Designing a minibinder against a RelE/ParE family toxin

How can a small protein grip a surface where greasy side chains lie among positively charged arginines and lysines? Nonpolar groups gain from being covered, while charged groups need either water or a suitable partner. That is the problem at this largely helical site on the target, a type II toxin-antitoxin system RelE/ParE family toxin. Every structure and every effect on binding described here is predicted by computation, not measured.

The target sequence is: MVKINWLRRASKQLVMIDPRYRKAISEKVSKLTTFPTTELDIKKLRTTDNQYRIRVGNYRIIFEVTDGEPVICTIQQIKRRASKTY

The starting binder, 80 residues long, is: NNDYEESLEEKRKLVAIIDLGVDLNEAMRRGDSSGIVMRHARAVRDRVIASGVSVRRVRRVMSLFHMSAAFRLVERELNQ

This is the structural model for those sequences.
């Protein structure tokens, strides 16, 4: 069983995003509760032990996995790729 | 096109509500007294009223973060 926890920072970042992308991000993140899934674009981040990112369009969602019962996925940050000048 | 854009002002109103919503949700999770929890719920209610954001939109945004129990307290205060 997997539970999802949104940090304050990530919550505020999600609210600042265009509603259309906000919904898309929330839907992808919610799929973590049904792990394992092959539909998510997930990579483990090399610089930390338990951090991962999900790619959704131009956004990257950074989360941490804490093993246990339940397993907890903590949504830490949402980053936007440089889309206008790059 | 215009239907899918929120002004910066509208987003800031929602951010302010969610920030207070997080405070309420954290108080509930900590097991704070009902008096403390309801003071937080009233703060969210007051911000919703002042901002003019619809109750339905507040419910939807809070549900994105699994704060439906917190929203129910806010809704109760709005109906009082």
């Amino acid at each position: 069983m997997v539970k999802i926890n949104w940090l304050r920072r990530a919550s505020k970042q999600l609210v600042m995003i265009d509603p259309r992308y906000r919904k898309a991000i929330s839907e992808k993140v919610s799929k973590l509760t049904t792990f394992p899934t092959t539909e998510l674009d997930i990579k483990k981040l090399r610089t930390t032990d338990n951090q991962y990112r999900i790619r959704v369009g131009n956004y990257r969602i950074i989360f941490e996995v804490t093993d246990g019962e339940p397993v907890i996925c903590t949504i830490q940050q949402i980053k936007r790729r440089a889309s206008k000048t790059y | 096109n215009n239907d899918y854009e929120e002004s910066l002002e509208e987003k800031r109103k929602l951010v302010a509500i969610i920030d207070l919503g997080v405070d309420l949700n954290e108080a509930m999770r900590r097991g704070d007294s009902s008096g403390i929890v309801m003071r937080h719920a009233r703060a969210v209610r007051d911000r919703v009223i002042a901002s003019g954001v619809s109750v339905r939109r507040v419910r939807r945004v809070m549900s994105l973060f699994h704060m439906s129990a917190a929203f129910r307290l806010v809704e109760r205060e709005l109906n009082q």

Each variant makes one or more replacements in the running best, initially the starting binder, and is compared with it.

What does p.Leu14Phe do in the binder's first helix? It is predicted to be neutral and is not kept. Leucine only grazes target Val15 and Arg22, and the larger ring merely brushes that valine.

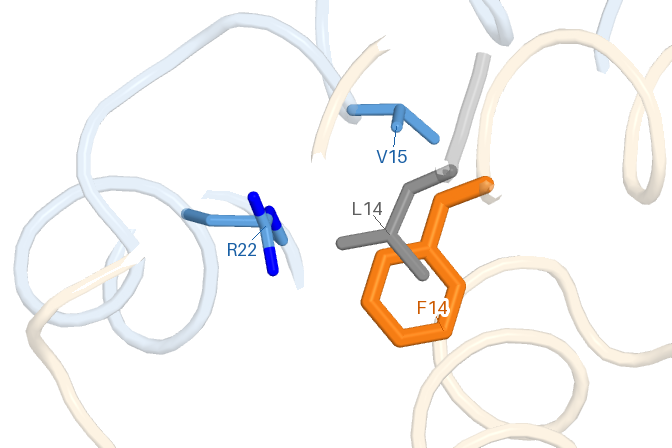
The p.Leu14Phe replacement, with the old side chain gray, the new one orange, and target Val15 and Arg22 blue. Throughout, dashed lines are the polar contacts of just the one model drawn; the text counts only contacts that most of the models share.

How does p.Asp23Glu, in the same helix, fare? The prediction is deleterious, so aspartate stays. Its salt bridge to target Arg8 disappears, as do contacts that binder Asp19, Val22 and Glu26 make with that arginine. The charge is unchanged, which suggests that glutamate's extra methylene misplaces the carboxylate.

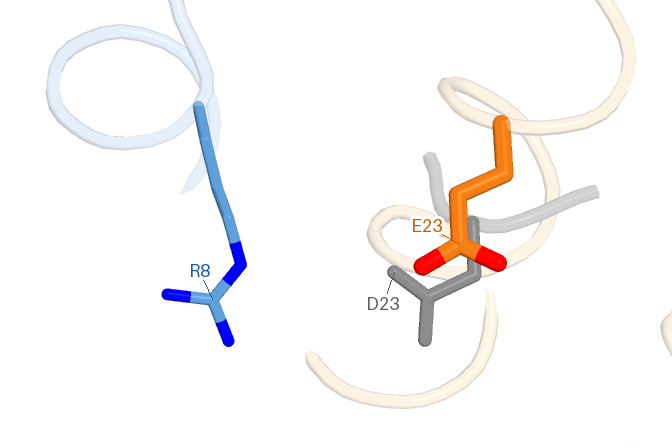
The p.Asp23Glu replacement beside target Arg8.

What follows from p.Glu6Arg in the binder's opening loop? This variant is predicted to be deleterious and is dropped. Glu6 rests against target Pro19 and forms a salt bridge with target Arg22, whereas arginine finds no lasting partner. Losing those contacts may loosen the loop in this design.

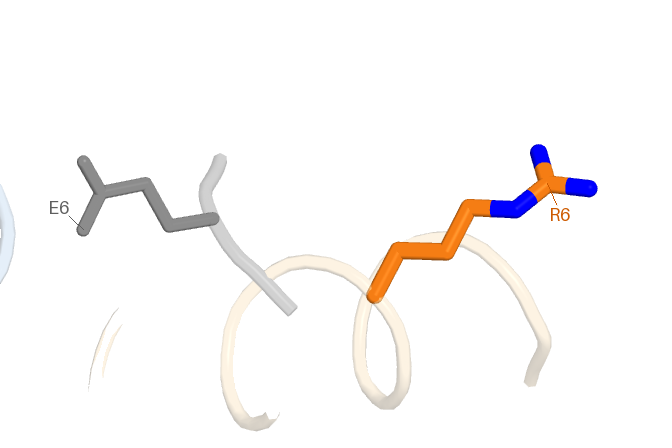
The p.Glu6Arg replacement, with the old binder laid onto the new pose and no target residue near enough to draw.

What if p.Tyr4Glu in that loop accompanies p.Leu64Asp in the third helix? Together they are predicted to be neutral, and neither is retained. Position 4 trades packing against target Arg20 for a glancing touch on target Pro19. Asp64 still lies against target Arg22 and adds packing and a backbone hydrogen bond with target Ser26, while binder His66 reaches target Trp6 and Val29. However, binder Arg60 nears the like charge of target Lys23, and binder Glu26 loses its salt bridge. Gains and losses may cancel.

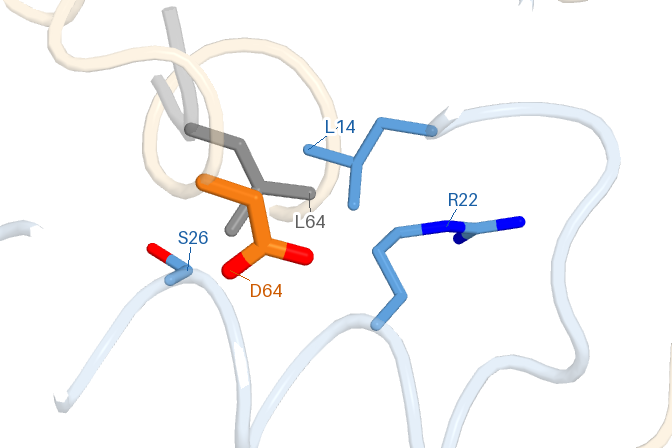
The p.Leu64Asp replacement with target Leu14, Arg22 and Ser26.

What is the effect of p.Glu6Leu in the opening loop? It is predicted to be strongly deleterious and is discarded. Leucine cannot pair with the charge of target Arg22, but this variant has no reliably modelled placement, so contacts cannot explain the size of the loss.

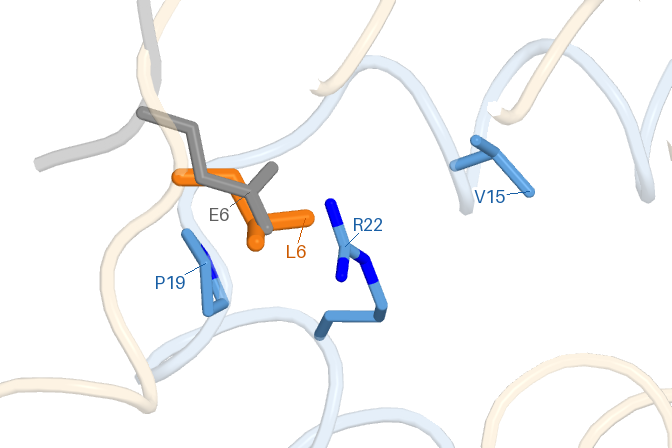
The p.Glu6Leu variant laid onto the earlier design's pose, with target Val15, Pro19 and Arg22.

And p.Glu5Asp, next door? This replacement is predicted to be beneficial and enters the running best. Neither acid holds a steady contact with the target, but binder Arg29 gains a hydrogen bond to target Asn5. The benefit seems indirect, and its route is unclear.

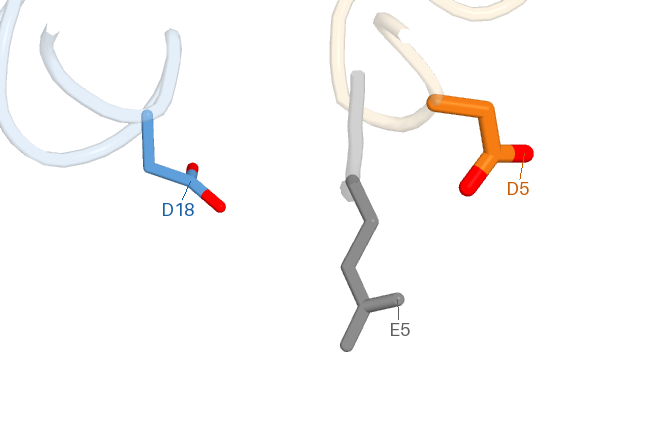
The p.Glu5Asp replacement with target Asp18.

How do p.Glu26Trp and p.Arg29Pro behave together in the first helix? The pair is predicted to be deleterious and is set aside. Glu26's salt bridge to target Arg8 and Arg29's hydrogen bond to target Asn5 vanish, and neither newcomer engages the target. Fresh contacts elsewhere, including binder Leu64 with target Ser26, apparently fail to compensate. Proline may also disturb the helix, though neither replacement can be blamed alone.

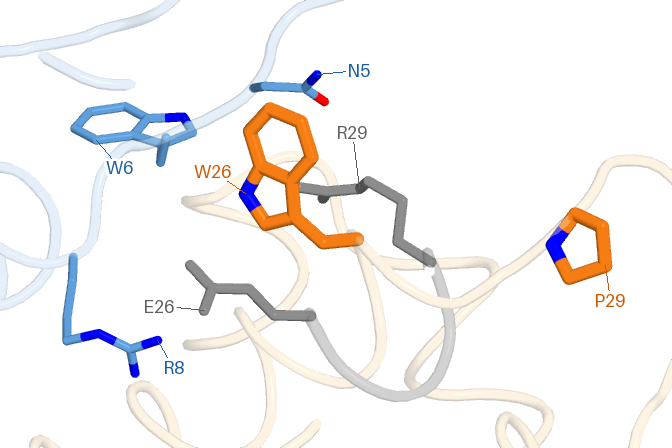
The p.Glu26Trp and p.Arg29Pro replacements with target Asn5, Trp6 and Arg8.

What comes of combining p.Tyr4Phe in the loop with p.Asp19His in the first helix? The predicted effect is beneficial, and both are carried forward. Phe4 leans on target Arg20 as tyrosine does. His19 gives up aspartate's salt bridges to target Arg8 and Lys12, but packs against both and hydrogen-bonds to the arginine's backbone. Binder Leu14 gains contact with target Val15, and binder Leu64 with target Ser26, while binder Val22 and Glu26 release target Arg8. A ring may suit the long hydrocarbon stems of these basic residues, but the credit belongs to the pair.

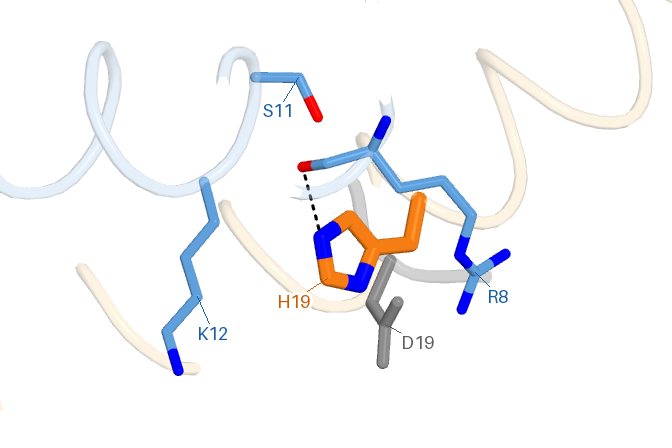
The p.Asp19His replacement with target Arg8, Ser11 and Lys12.

What happens with p.Phe65Leu in the third helix? It is predicted to be strongly beneficial and joins the running best. Leucine keeps phenylalanine's packing against target Trp6, Ser11 and Leu14, though not target Val15. Binder His66 now hydrogen-bonds to target Trp6 and packs against it and target Val29, while binder His19 loses its hydrogen bond. The smaller side chain plausibly lets its neighbor settle closer.

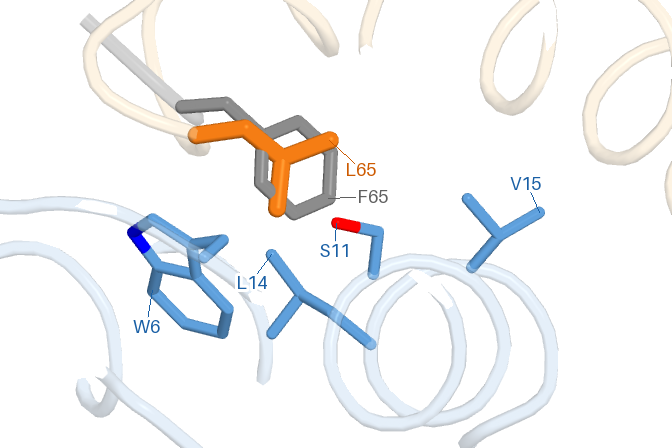
The p.Phe65Leu replacement among target Trp6, Ser11, Leu14 and Val15.

How does p.Lys11Arg in the first helix compare? It comes out neutral in the prediction, so lysine remains. Both residues pack against target Met16 and Pro19 and hydrogen-bond to the methionine's backbone. Arginine also reaches target Val15 and the backbone of target Ile17, but repulsion from nearby target Arg22 may offset this.

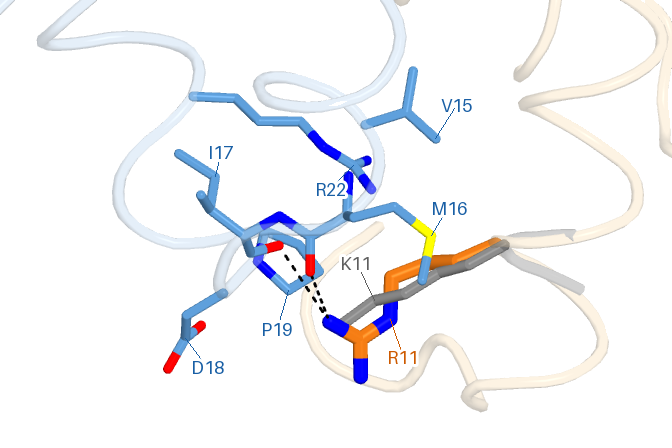
The p.Lys11Arg replacement with target Val15 through Pro19 and Arg22.

What about p.Phe4Leu in the loop with p.Leu64Met in the third helix? The combination is predicted to be neutral and is not adopted. By now Phe4 has no persistent target contact, and leucine makes none. Met64 preserves contacts with target Arg22 and Ser26 and adds target Lys23, to no evident advantage.

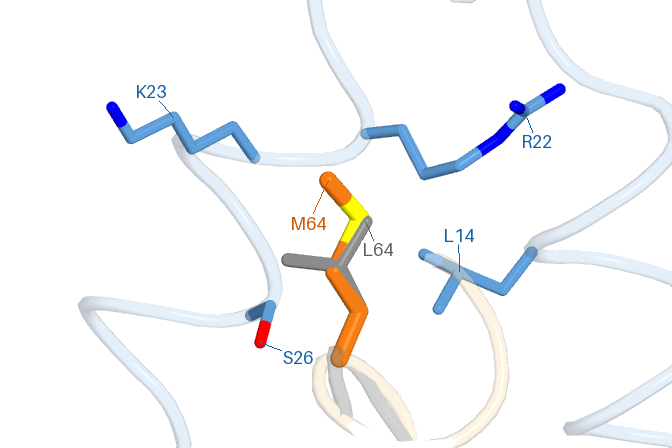
The p.Leu64Met replacement with target Leu14, Arg22, Lys23 and Ser26.

Where does p.Leu65Trp, in the third helix, lead? A strongly deleterious effect is predicted, and leucine stays. The variant cannot be placed on the target with confidence. The space beside target Trp6, Ser11 and Leu14 is probably too tight for tryptophan, consistent with leucine outperforming phenylalanine.

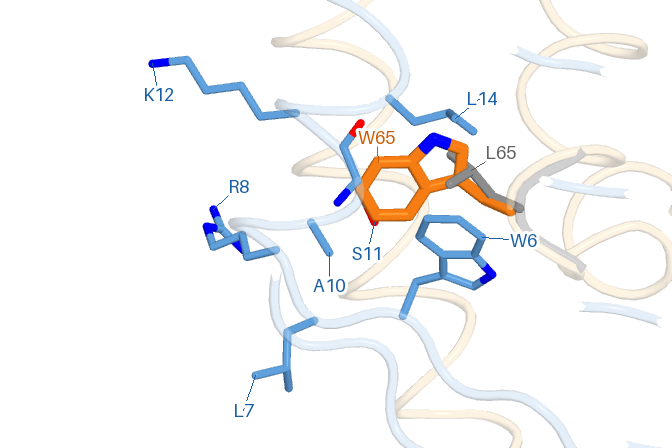
The p.Leu65Trp variant laid onto the earlier design's pose, with target residues including Trp6, Ser11 and Leu14.

What does p.Lys11Trp bring to the first helix? It is predicted to be strongly deleterious and is rejected. No trustworthy arrangement of the complex emerges. Since lysine and arginine both reach the backbone of target Met16, this spot may need a slender, flexible hydrogen-bond donor.

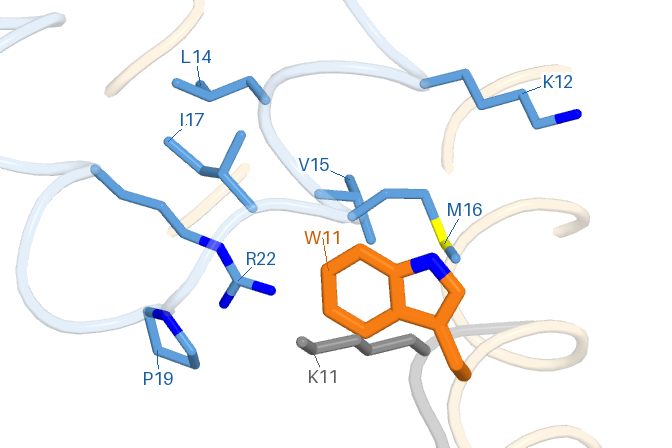
The p.Lys11Trp variant laid onto the earlier design's pose, with target residues including Val15, Met16 and Pro19.

How does the opening loop respond to p.Glu6Lys? The replacement is predicted to be neutral, and glutamate is retained. Lysine loses the contacts with target Pro19 and Arg22, just as arginine does. The salt bridge is therefore not always essential. The binder has changed in between, but the contacts do not explain the differing outcomes.

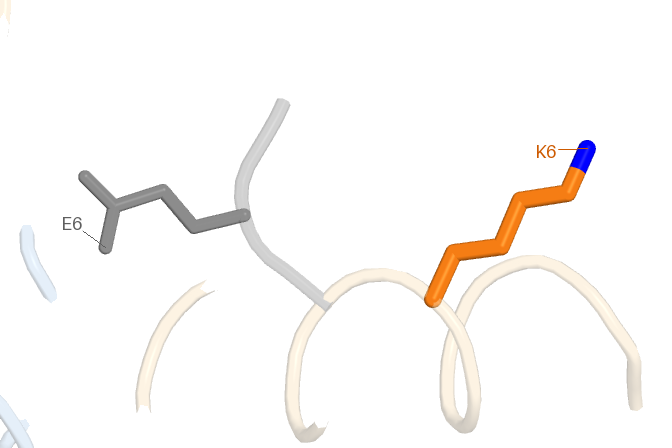
The p.Glu6Lys replacement, with the old binder laid onto the new pose and no target residue close enough to show.

What results from p.Phe4Asp in the same loop? The prediction is neutral, leaving the running best unchanged. Neither side chain steadily engages the target, which may be why such different chemistry is tolerated.

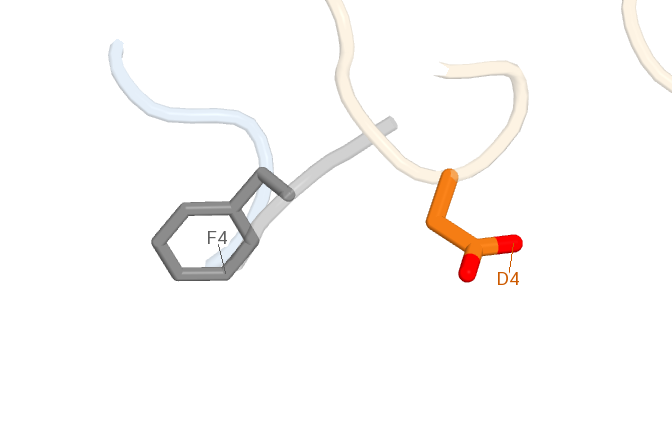
The p.Phe4Asp replacement, with the old binder laid onto the new pose and no target residue within drawing range.

How does p.Glu6Asp in the loop fare alongside p.Lys11Gly in the first helix? This variant is predicted to be deleterious and is not kept. Asp6 loses glutamate's hold on target Pro19 and Arg22. Gly11 lacks lysine's hydrogen bond and only skims target Val15 and Met16. Binder Ile18 and His19 regain contacts with target Val15 and Arg8, respectively. Either shortened residue could be responsible, and glycine may also weaken the helix.

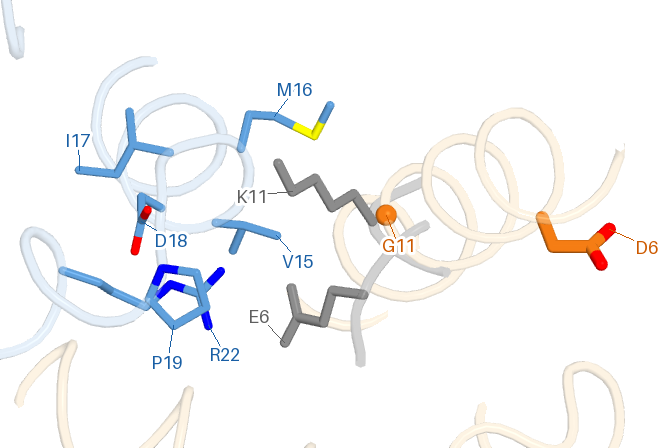
The p.Lys11Gly and p.Glu6Asp replacements with target Val15 through Pro19 and Arg22.

What does p.Val61Ile do in the third helix? It is predicted to be neutral, so valine stays. Valine lightly touches target Val15 and Arg22, whereas isoleucine packs against target Val15, apparently too small a gain to matter.

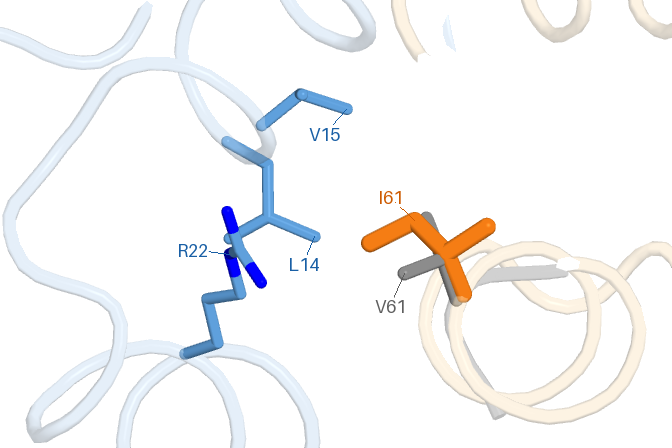
The p.Val61Ile replacement with target Leu14, Val15 and Arg22.

The best design overall carries p.Tyr4Phe, p.Glu5Asp, p.Asp19His and p.Phe65Leu. Together they are predicted to be strongly beneficial relative to the start, and the interface is modelled with confidence.

Its sequence is: NNDFDESLEEKRKLVAIIHLGVDLNEAMRRGDSSGIVMRHARAVRDRVIASGVSVRRVRRVMSLLHMSAAFRLVERELNQ

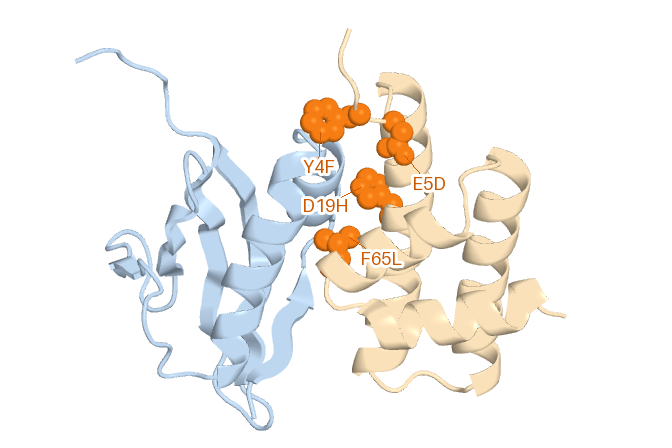
The final complex, with the target pale blue, the binder pale orange, and side chains that differ from the start as orange spheres.

The predictions favor a binder that fits nonpolar side chains of moderate size against this target. Binder Leu65 sits against target Trp6, Ser11 and Leu14, flanked by binder Leu64 on target Arg22 and Ser26 and by binder His66, which packs against target Ile4, Trp6 and Val29 and hydrogen-bonds to target Trp6 and Ser30. Binder Leu14 and Val15 cover the patch around target Val15.

Around this core, the favored binder has lysine or arginine at position 11 for the backbone of target Met16, and a short acid at 23 for target Arg8. Its His19, favored together with Phe4, lies on target Arg8 and Lys12, and its Arg29 rests on target Asn5. Glutamate is the safest choice at binder position 6, opposite target Arg22, and aspartate is preferred at 5, while position 4 is permissive. The predictions argue against aromatic bulk at 65, tryptophan at 11, leucine or arginine at 6 and a longer acid at 23, as well as the binder pairings of Trp26 with Pro29 and Asp6 with Gly11.